Interviewer: What is the target?

Designer: It is a HicB-like antitoxin domain-containing protein from Chlamydomonas, possibly just one domain of it.

Interviewer: The target sequence is MKVSFVGVHFVFGPEWNEIWVPDVGGACVMASSIDEAMADITSQLEACLEDYTDTGRDIPPASDEAKAMVKAADMLKDFQVEMPGAYPQPTAQHVVVVTCELMDGRDSANVPSSYVPSGPDKGKHQPIYAK

The starting design, a minibinder of 82 residues, is SEEEELEEAREVLDELEEETEELKKEMERGSPLYRLLVAMGNFLRSIRDKSAEVINDIAEAIRNILEAMREIVEERKRRRRQ

Here is the predicted structure of the unmutated complex.
């Protein structure tokens, strides 16, 4: 079964890229490029979601782009407060779509809401703040 | 020399990987900080083939994060003892 979540790509410096999936706590990667980050976050999201299913927890529902961007910005502020000097201000911040495969052959009523991109683009959107 | 600079940079990566693994032992498996440490370990391993300059810049950033995480762990231990 395929599921999708919105990730937020931060650029903190040369060859310092991170993607965070704010709806799934702990789904994050660090990489030298956005291409490497996208590949790595797929595997990390899969591992994080497996922890949910292995412990009998429901998969979290996916936020839209606007909500995910707000959540990620709030998480970064919290990290900067808790870890002073660890994270600089990002020079770029973009939404991305992270899709992974879940091994779930059971009740479809436990299938999480999956993010579905609107429009014909490459699966990336500028954040739109939810009112 | 350039060769010596690269060897020294890779030794720093090895030290940071060890610190990352030690901090993971202090974290609950599956927690946000545990997952961040997993991501950091993977990143440190992925950059071994970069230049010494790149390795050292990234190592400095990672060291700052690891130092901050160490302080979080020590604060948590103080609160449990109270």
């Amino acid at each position: 079964m395929k599921v999708s979540f919105v990730g937020v790509h931060f650029v903190f410096g040369p060859e310092w890229n991170e993607i965070w999936v704010p709806d799934v706590g702990g789904a994050c990667v660090m990489a030298s490029s956005i291409d490497e980050a996208m590949a790595d976050i797929t595997s990390q999201l899969e591992a994080c979601l497996e922890d949910y299913t292995d412990t009998g927890r429901d998969i979290p529902p996916a936020s839209d782009e606007a909500k995910a961007m707000v959540k990620a910005a709030d998480m970064l502020k919290d990290f900067q407060v808790e870890m002073p000097g660890a994270y600089p201000q990002p020079t770029a911040q973009h939404v991305v779509v992270v899709t992974c495969e879940l091994m779930d052959g059971r009740d479809s009523a436990n299938v999480p809401s999956s993010y579905v991109p609107s429009g014909p683009d490459k699966g990336k959107h500028q954040p739109i703040y939810a009112k | 020399s350039e060769e010596e600079e690269l060897e020294e940079a890779r030794e720093v990566l090895d030290e940071l990987e060890e610190e990352t693994e030690e901090l993971k032992k202090e974290m609950e498996r599956g927690s946000p900080l545990y997952r961040l440490l997993v991501a950091m370990g993977n990143f440190l391993r992925s950059i071994r083939d970069k230049s010494a300059e790149v390795i050292n810049d990234i190592a400095e950033a990672i060291r700052n994060i690891l130092e901050a995480m160490r302080e979080i762990v020590e604060e948590r231990k103080r609160r449990r003892r109270q």

Where does it sit?

Designer: Its second and third helices cover the target's strand residues W16 and C28 to A31, helical residues F79 and E82, and loop residues including E15, G26, M83, A86 and Y87. All structures and binding effects here come from evaluating computer models, with nothing measured.

Interviewer: The first trial pairs R35H and F43Y in the binder's second helix. What happens?

Designer: The pair comes out behind in the prediction. Position 35 exchanges a salt bridge with target D51 for hydrogen bonds involving D51 and Q44. Y43 hydrogen-bonds to the backbone of target E15 but loses the phenylalanine's contact with S32. New hydrogen bonds evidently guarantee no gain, though neither edit can be blamed individually.

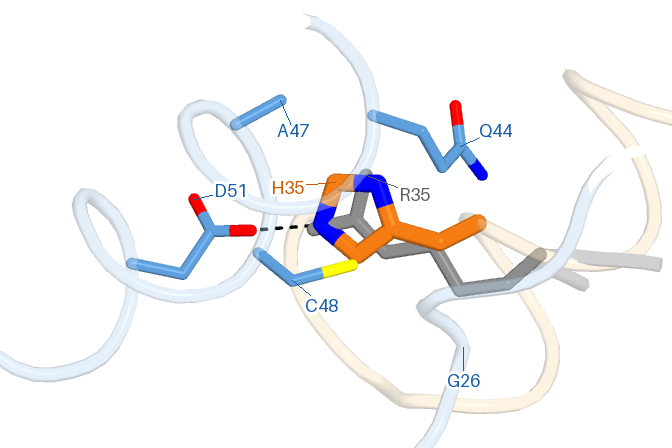
R35H near target G26, Q44, C48 and D51, with the old side chain gray, the new one orange and target residues blue. Here and below, any dashes link polar atoms that lie close in one sampled model; the discussion ignores those that don't recur across predictions.

Interviewer: What about A68V, in the third helix?

Designer: It is predicted to be severely damaging. Both side chains rest against target M83, so the contacts offer no explanation. Valine's branching may crowd the spot, and it suits a helix less well than alanine.

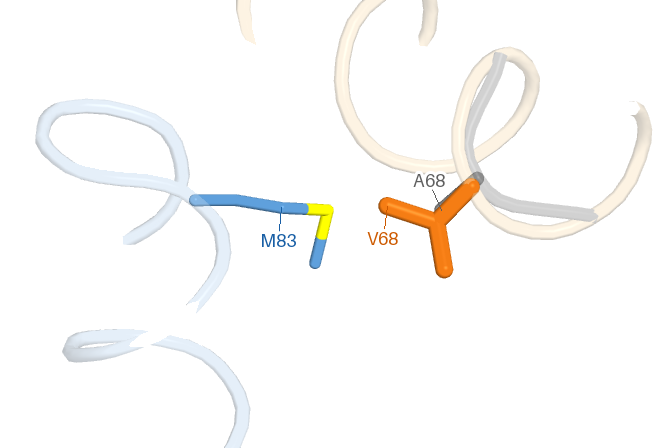
A68V beside target M83, with the old binder laid onto the new pose.

Interviewer: And L36I with R45G, both in the second helix?

Designer: Together they are computed to be favorable and become the incumbent. L36 lay against target C28 and M30, whereas I36 meets the ring of F79. Position 45 has no lasting target contact with either residue. The new hydrophobic pairing is a plausible cause, but the edits are not separated.

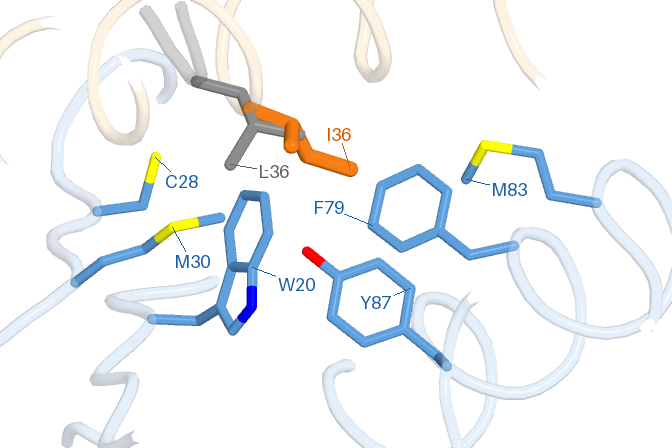
L36I among target C28, M30 and F79.

Interviewer: How does the new incumbent take I58F?

Designer: The calculation strongly disfavors it. In the third helix, I58 only grazes target E15, while phenylalanine presses against E15 and W16. That extra contact may come from a ring too bulky for the space.

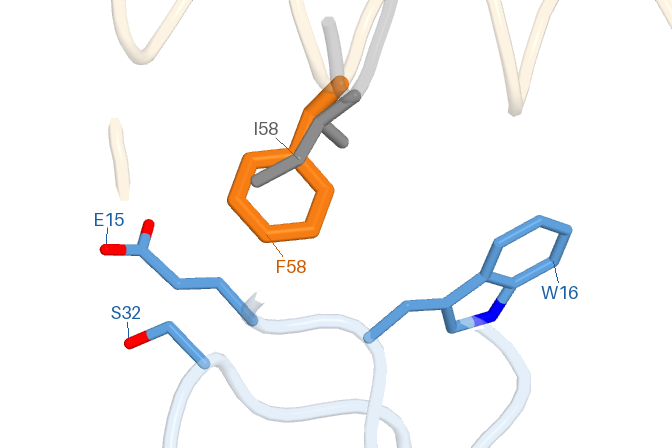
I58F beside target E15 and W16.

Interviewer: What do the loop edits P32Y and K50H do together?

Designer: They come out far behind in the prediction. Y32 keeps proline's contact with target F79 and adds M75. K50, here only brushing target E15, S32 and E36, becomes a histidine hydrogen-bonded to E15. These contacts leave the drop unexplained, although losing proline's rigidity or lysine's charge could matter.

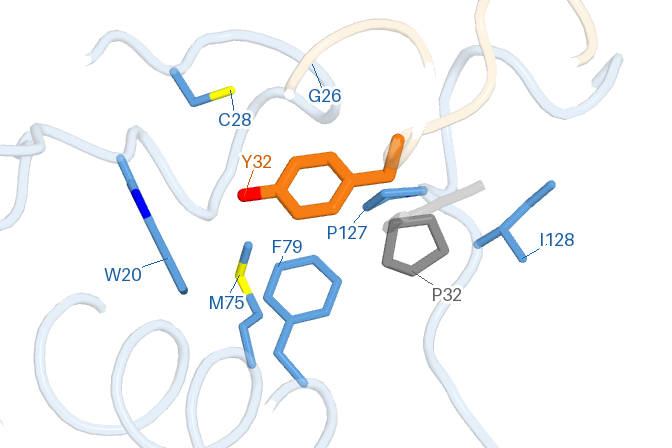
P32Y near target M75 and F79.

Interviewer: What about A39I, in the second helix?

Designer: That is computed to be highly unfavorable. A39 sits against the target strand at C28 and V29, and isoleucine reaches M30 as well. I infer that the helix lies too close to the strand to accommodate a branched side chain comfortably.

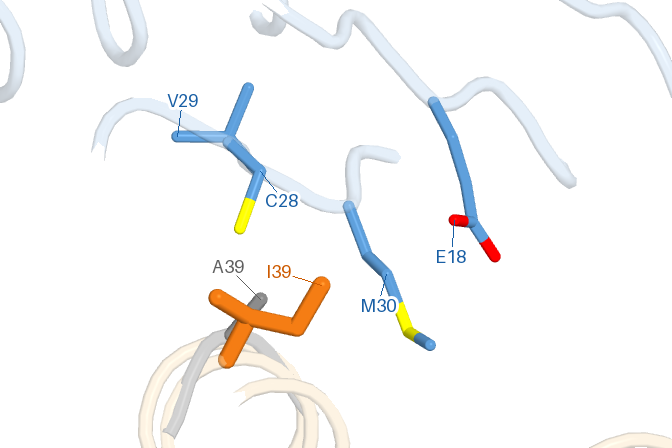
A39I against target C28, V29 and M30.

Interviewer: And A39F at the same position?

Designer: It too is strongly disfavored by the calculation. The model cannot place this variant reliably, so there are no new contacts to interpret. A rigid ring probably will not fit where alanine meets target C28 and V29.

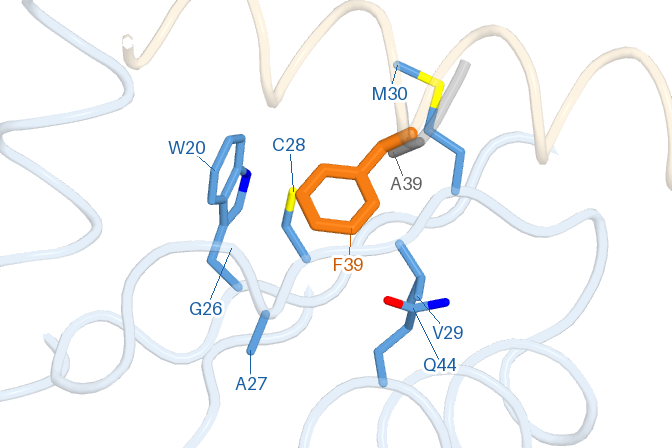
A39F near target C28, V29 and M30, with the variant laid onto the earlier design's pose.

Interviewer: What does A61G do in the third helix?

Designer: It is predicted to be advantageous and joins the incumbent. Alanine leans on target W16, while glycine only skims W16 and A86, and binder I58 now settles against target E15. Removing the methyl group may let the helix seat better, outweighing glycine's usual cost to helix stability.

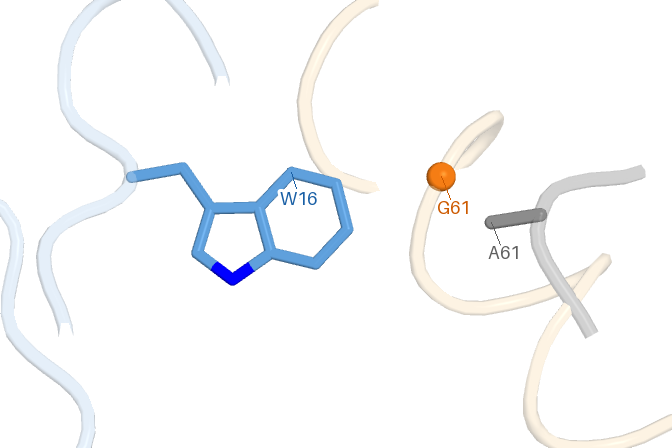
A61G beside target W16.

Interviewer: Next is R35P. How does it fare?

Designer: It comes out ahead in the prediction and is carried forward. In the incumbent, R35 no longer forms its original salt bridge and simply touches target G26, as proline also does. The contacts therefore do not explain the gain. Proline can suit the beginning of a helix, so it may steady this stretch.

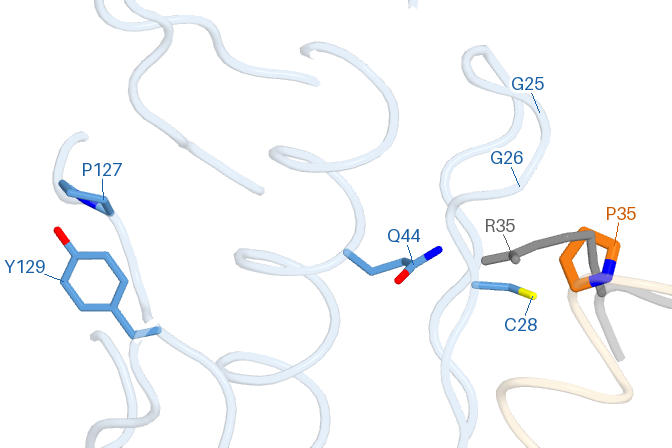
R35P near target G26.

Interviewer: And nearby L33F?

Designer: It is predicted to be tolerated, with no real gain, so leucine stays. The ring keeps target F79 and M83 and adds E82, but binder I72 loses both E82 and M83. One contact seems to be bought at another's expense.

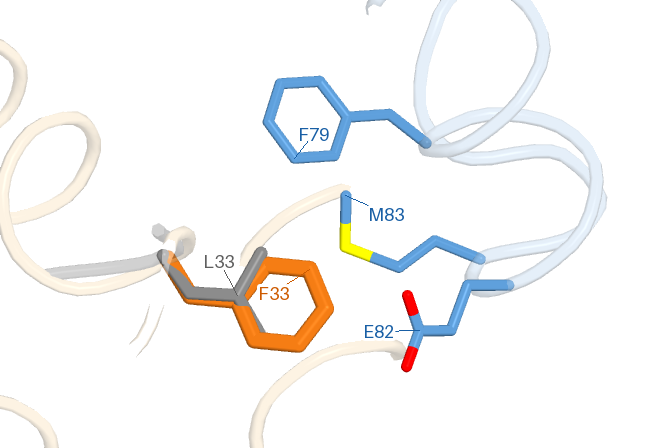
L33F against target F79, E82 and M83.

Interviewer: What about I65L, in the third helix?

Designer: The calculation puts it about level, and the incumbent stands. Either isomer lies against target W16, A86 and Y87, suggesting that both fit this hydrophobic patch. Elsewhere, binder K50 gains a hydrogen bond to target S32, while binder M69 loses target M83.

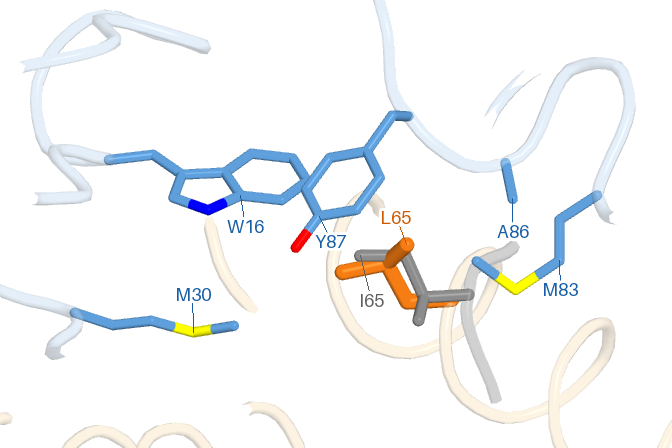
I65L among target W16, A86 and Y87.

Interviewer: Suppose G61L and I65F are made together?

Designer: The combination is predicted to be very damaging. L61 presses on target W16, which glycine hardly touched. F65 keeps A86 and Y87 but loses W16, and binder A68 picks up target A86. Added bulk on neighboring helical turns may shift the helix, though either edit could be responsible.

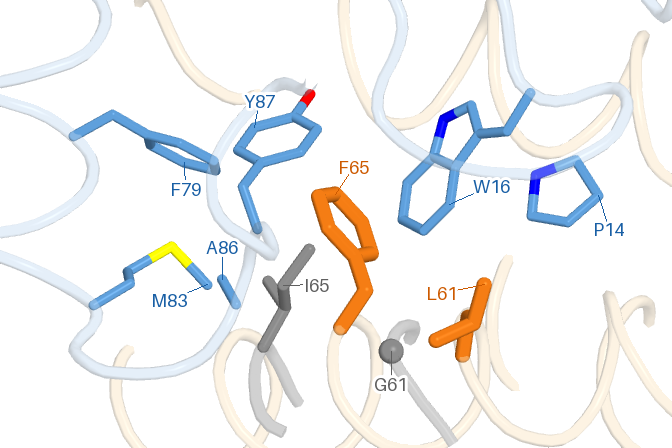
G61L and I65F near target W16, A86 and Y87.

Interviewer: Back at position 39, what does A39R do?

Designer: It is computed to be unfavorable. Arginine keeps target C28 and V29, adds M30 and forms a salt bridge with E18. However, binder P32 loses target F79, and binder I72 loses target M83. Flexibility may make arginine easier to accommodate than isoleucine or phenylalanine, but all three point to limited room.

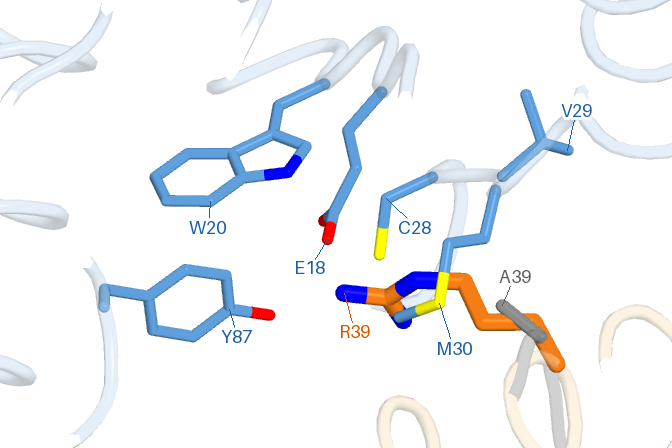
A39R near target E18, C28, V29 and M30.

Interviewer: And V54I, early in the third helix?

Designer: It makes little difference in the prediction, so valine remains. Both lie against target E15, and the extra carbon finds no new partner.

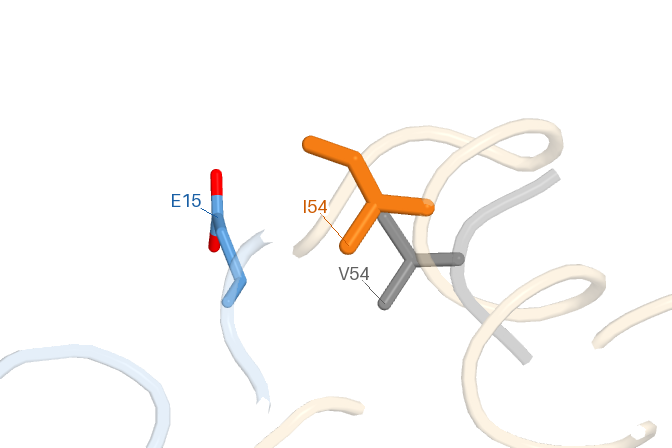
V54I beside target E15.

Interviewer: How about V38P with N64K?

Designer: The pair is computed to be roughly neutral and is not kept. Position 38, in the second helix, has no consistent target contact either way, and K64, in the third, touches target A86 as asparagine did. Binder I65 gains target M83, while binder P32 and I72 lose F79 and M83 respectively.

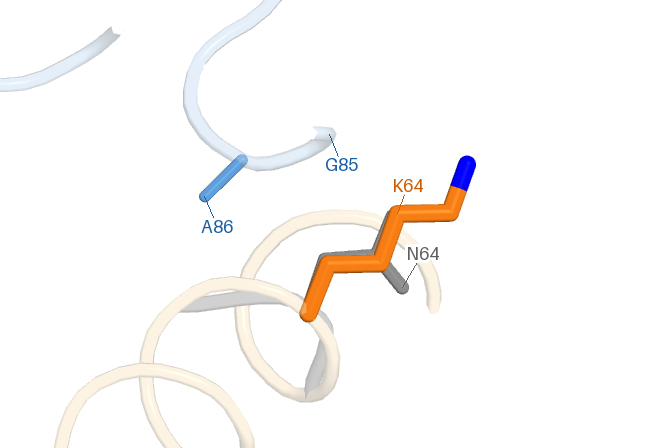
N64K near target G85 and A86.

Interviewer: And I62L with N64L, both in the third helix?

Designer: They are predicted to be tolerated, leaving the incumbent unchanged. L62 keeps target W16 and adds M30, but L64 only brushes G85 and A86, where asparagine rested on A86. Binder I72 also loses target M83, so gains and losses may cancel.

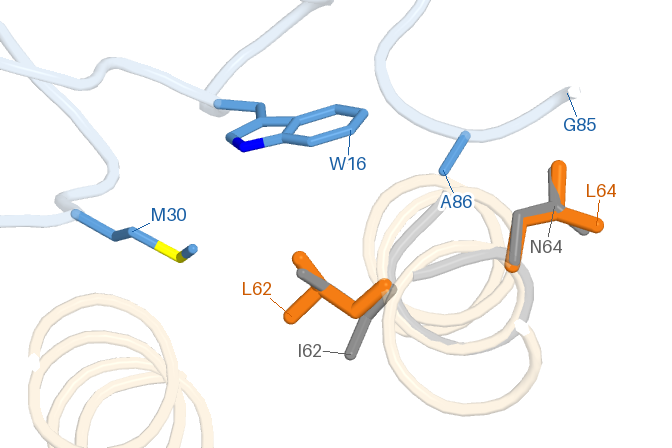
I62L and N64L near target W16, M30, G85 and A86.

Interviewer: What happens with I36G?

Designer: The calculation disfavors it. Glycine gives up isoleucine's contact with target F79 and scarcely reaches C28. Binder P32 also loses F79, and binder M69 loses target M83. The side chain at 36 appears to support the surrounding hydrophobic cluster.

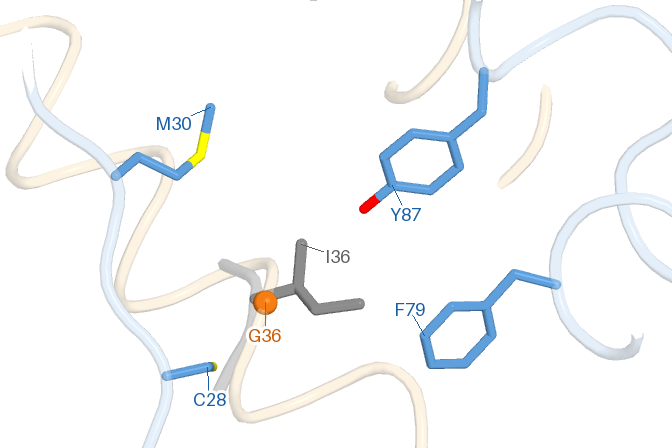
I36G near target C28 and F79.

Interviewer: And I36V?

Designer: It comes out about even in the prediction, so isoleucine stays. Valine still meets target F79, although binder M69 loses target M83. Set beside glycine, this suggests that a branched hydrophobic side chain reaching F79 matters more than its exact length.

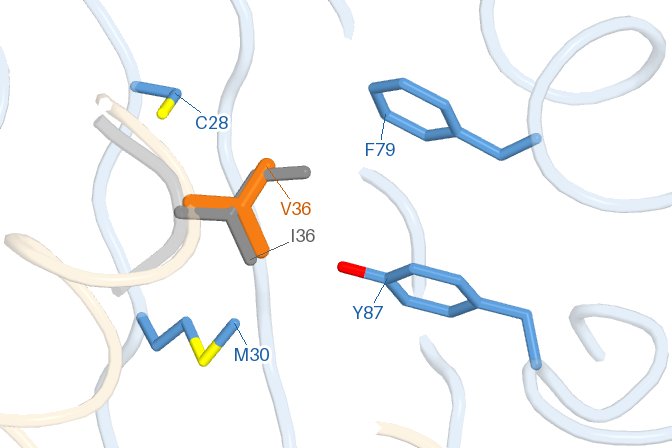
I36V near target C28, M30 and F79.

Interviewer: Which design is best overall?

Designer: The one carrying R35P, L36I, R45G and A61G. It comes out far ahead of the start in the prediction, with a confidently modelled interface.

Its sequence is SEEEELEEAREVLDELEEETEELKKEMERGSPLYPILVAMGNFLGSIRDKSAEVINDIAEGIRNILEAMREIVEERKRRRRQ

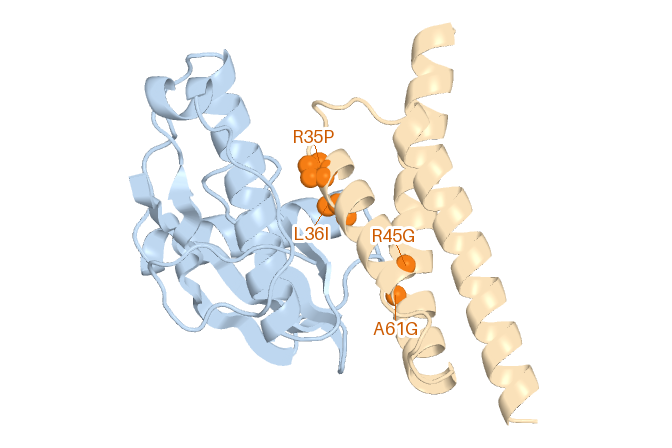
The final complex, with the target pale blue, the binder pale orange and side chains that differ from the start as orange spheres.

Interviewer: So what does this target want from a binder?

Designer: The predictions favor a closely fitted, mostly hydrophobic face. Binder P32, L33 and I36 gather around target F79, with valine also acceptable at 36 and phenylalanine at 33. Binder M40 and F43 cover target M30, while I62 and I65 meet W16, with leucine equally acceptable at 65. Binder A68, M69 and I72 surround target M83, and K50 forms a salt bridge with target E15, flanked by V54 and I58. Several of these positions are never varied alone, so their support is mainly structural.

The calculation prefers proline at 35 and small residues where the helices seem to approach the target closely: alanine at 39 and 68, and glycine at 61. It argues against enlarging 39 or 68, putting phenylalanine at 58, adding bulk at 61 and 65 together, or removing the side chain at 36. On this surface, an extra contact or salt bridge is not enough to improve predicted binding, and a side chain that fits the available space appears to count for more.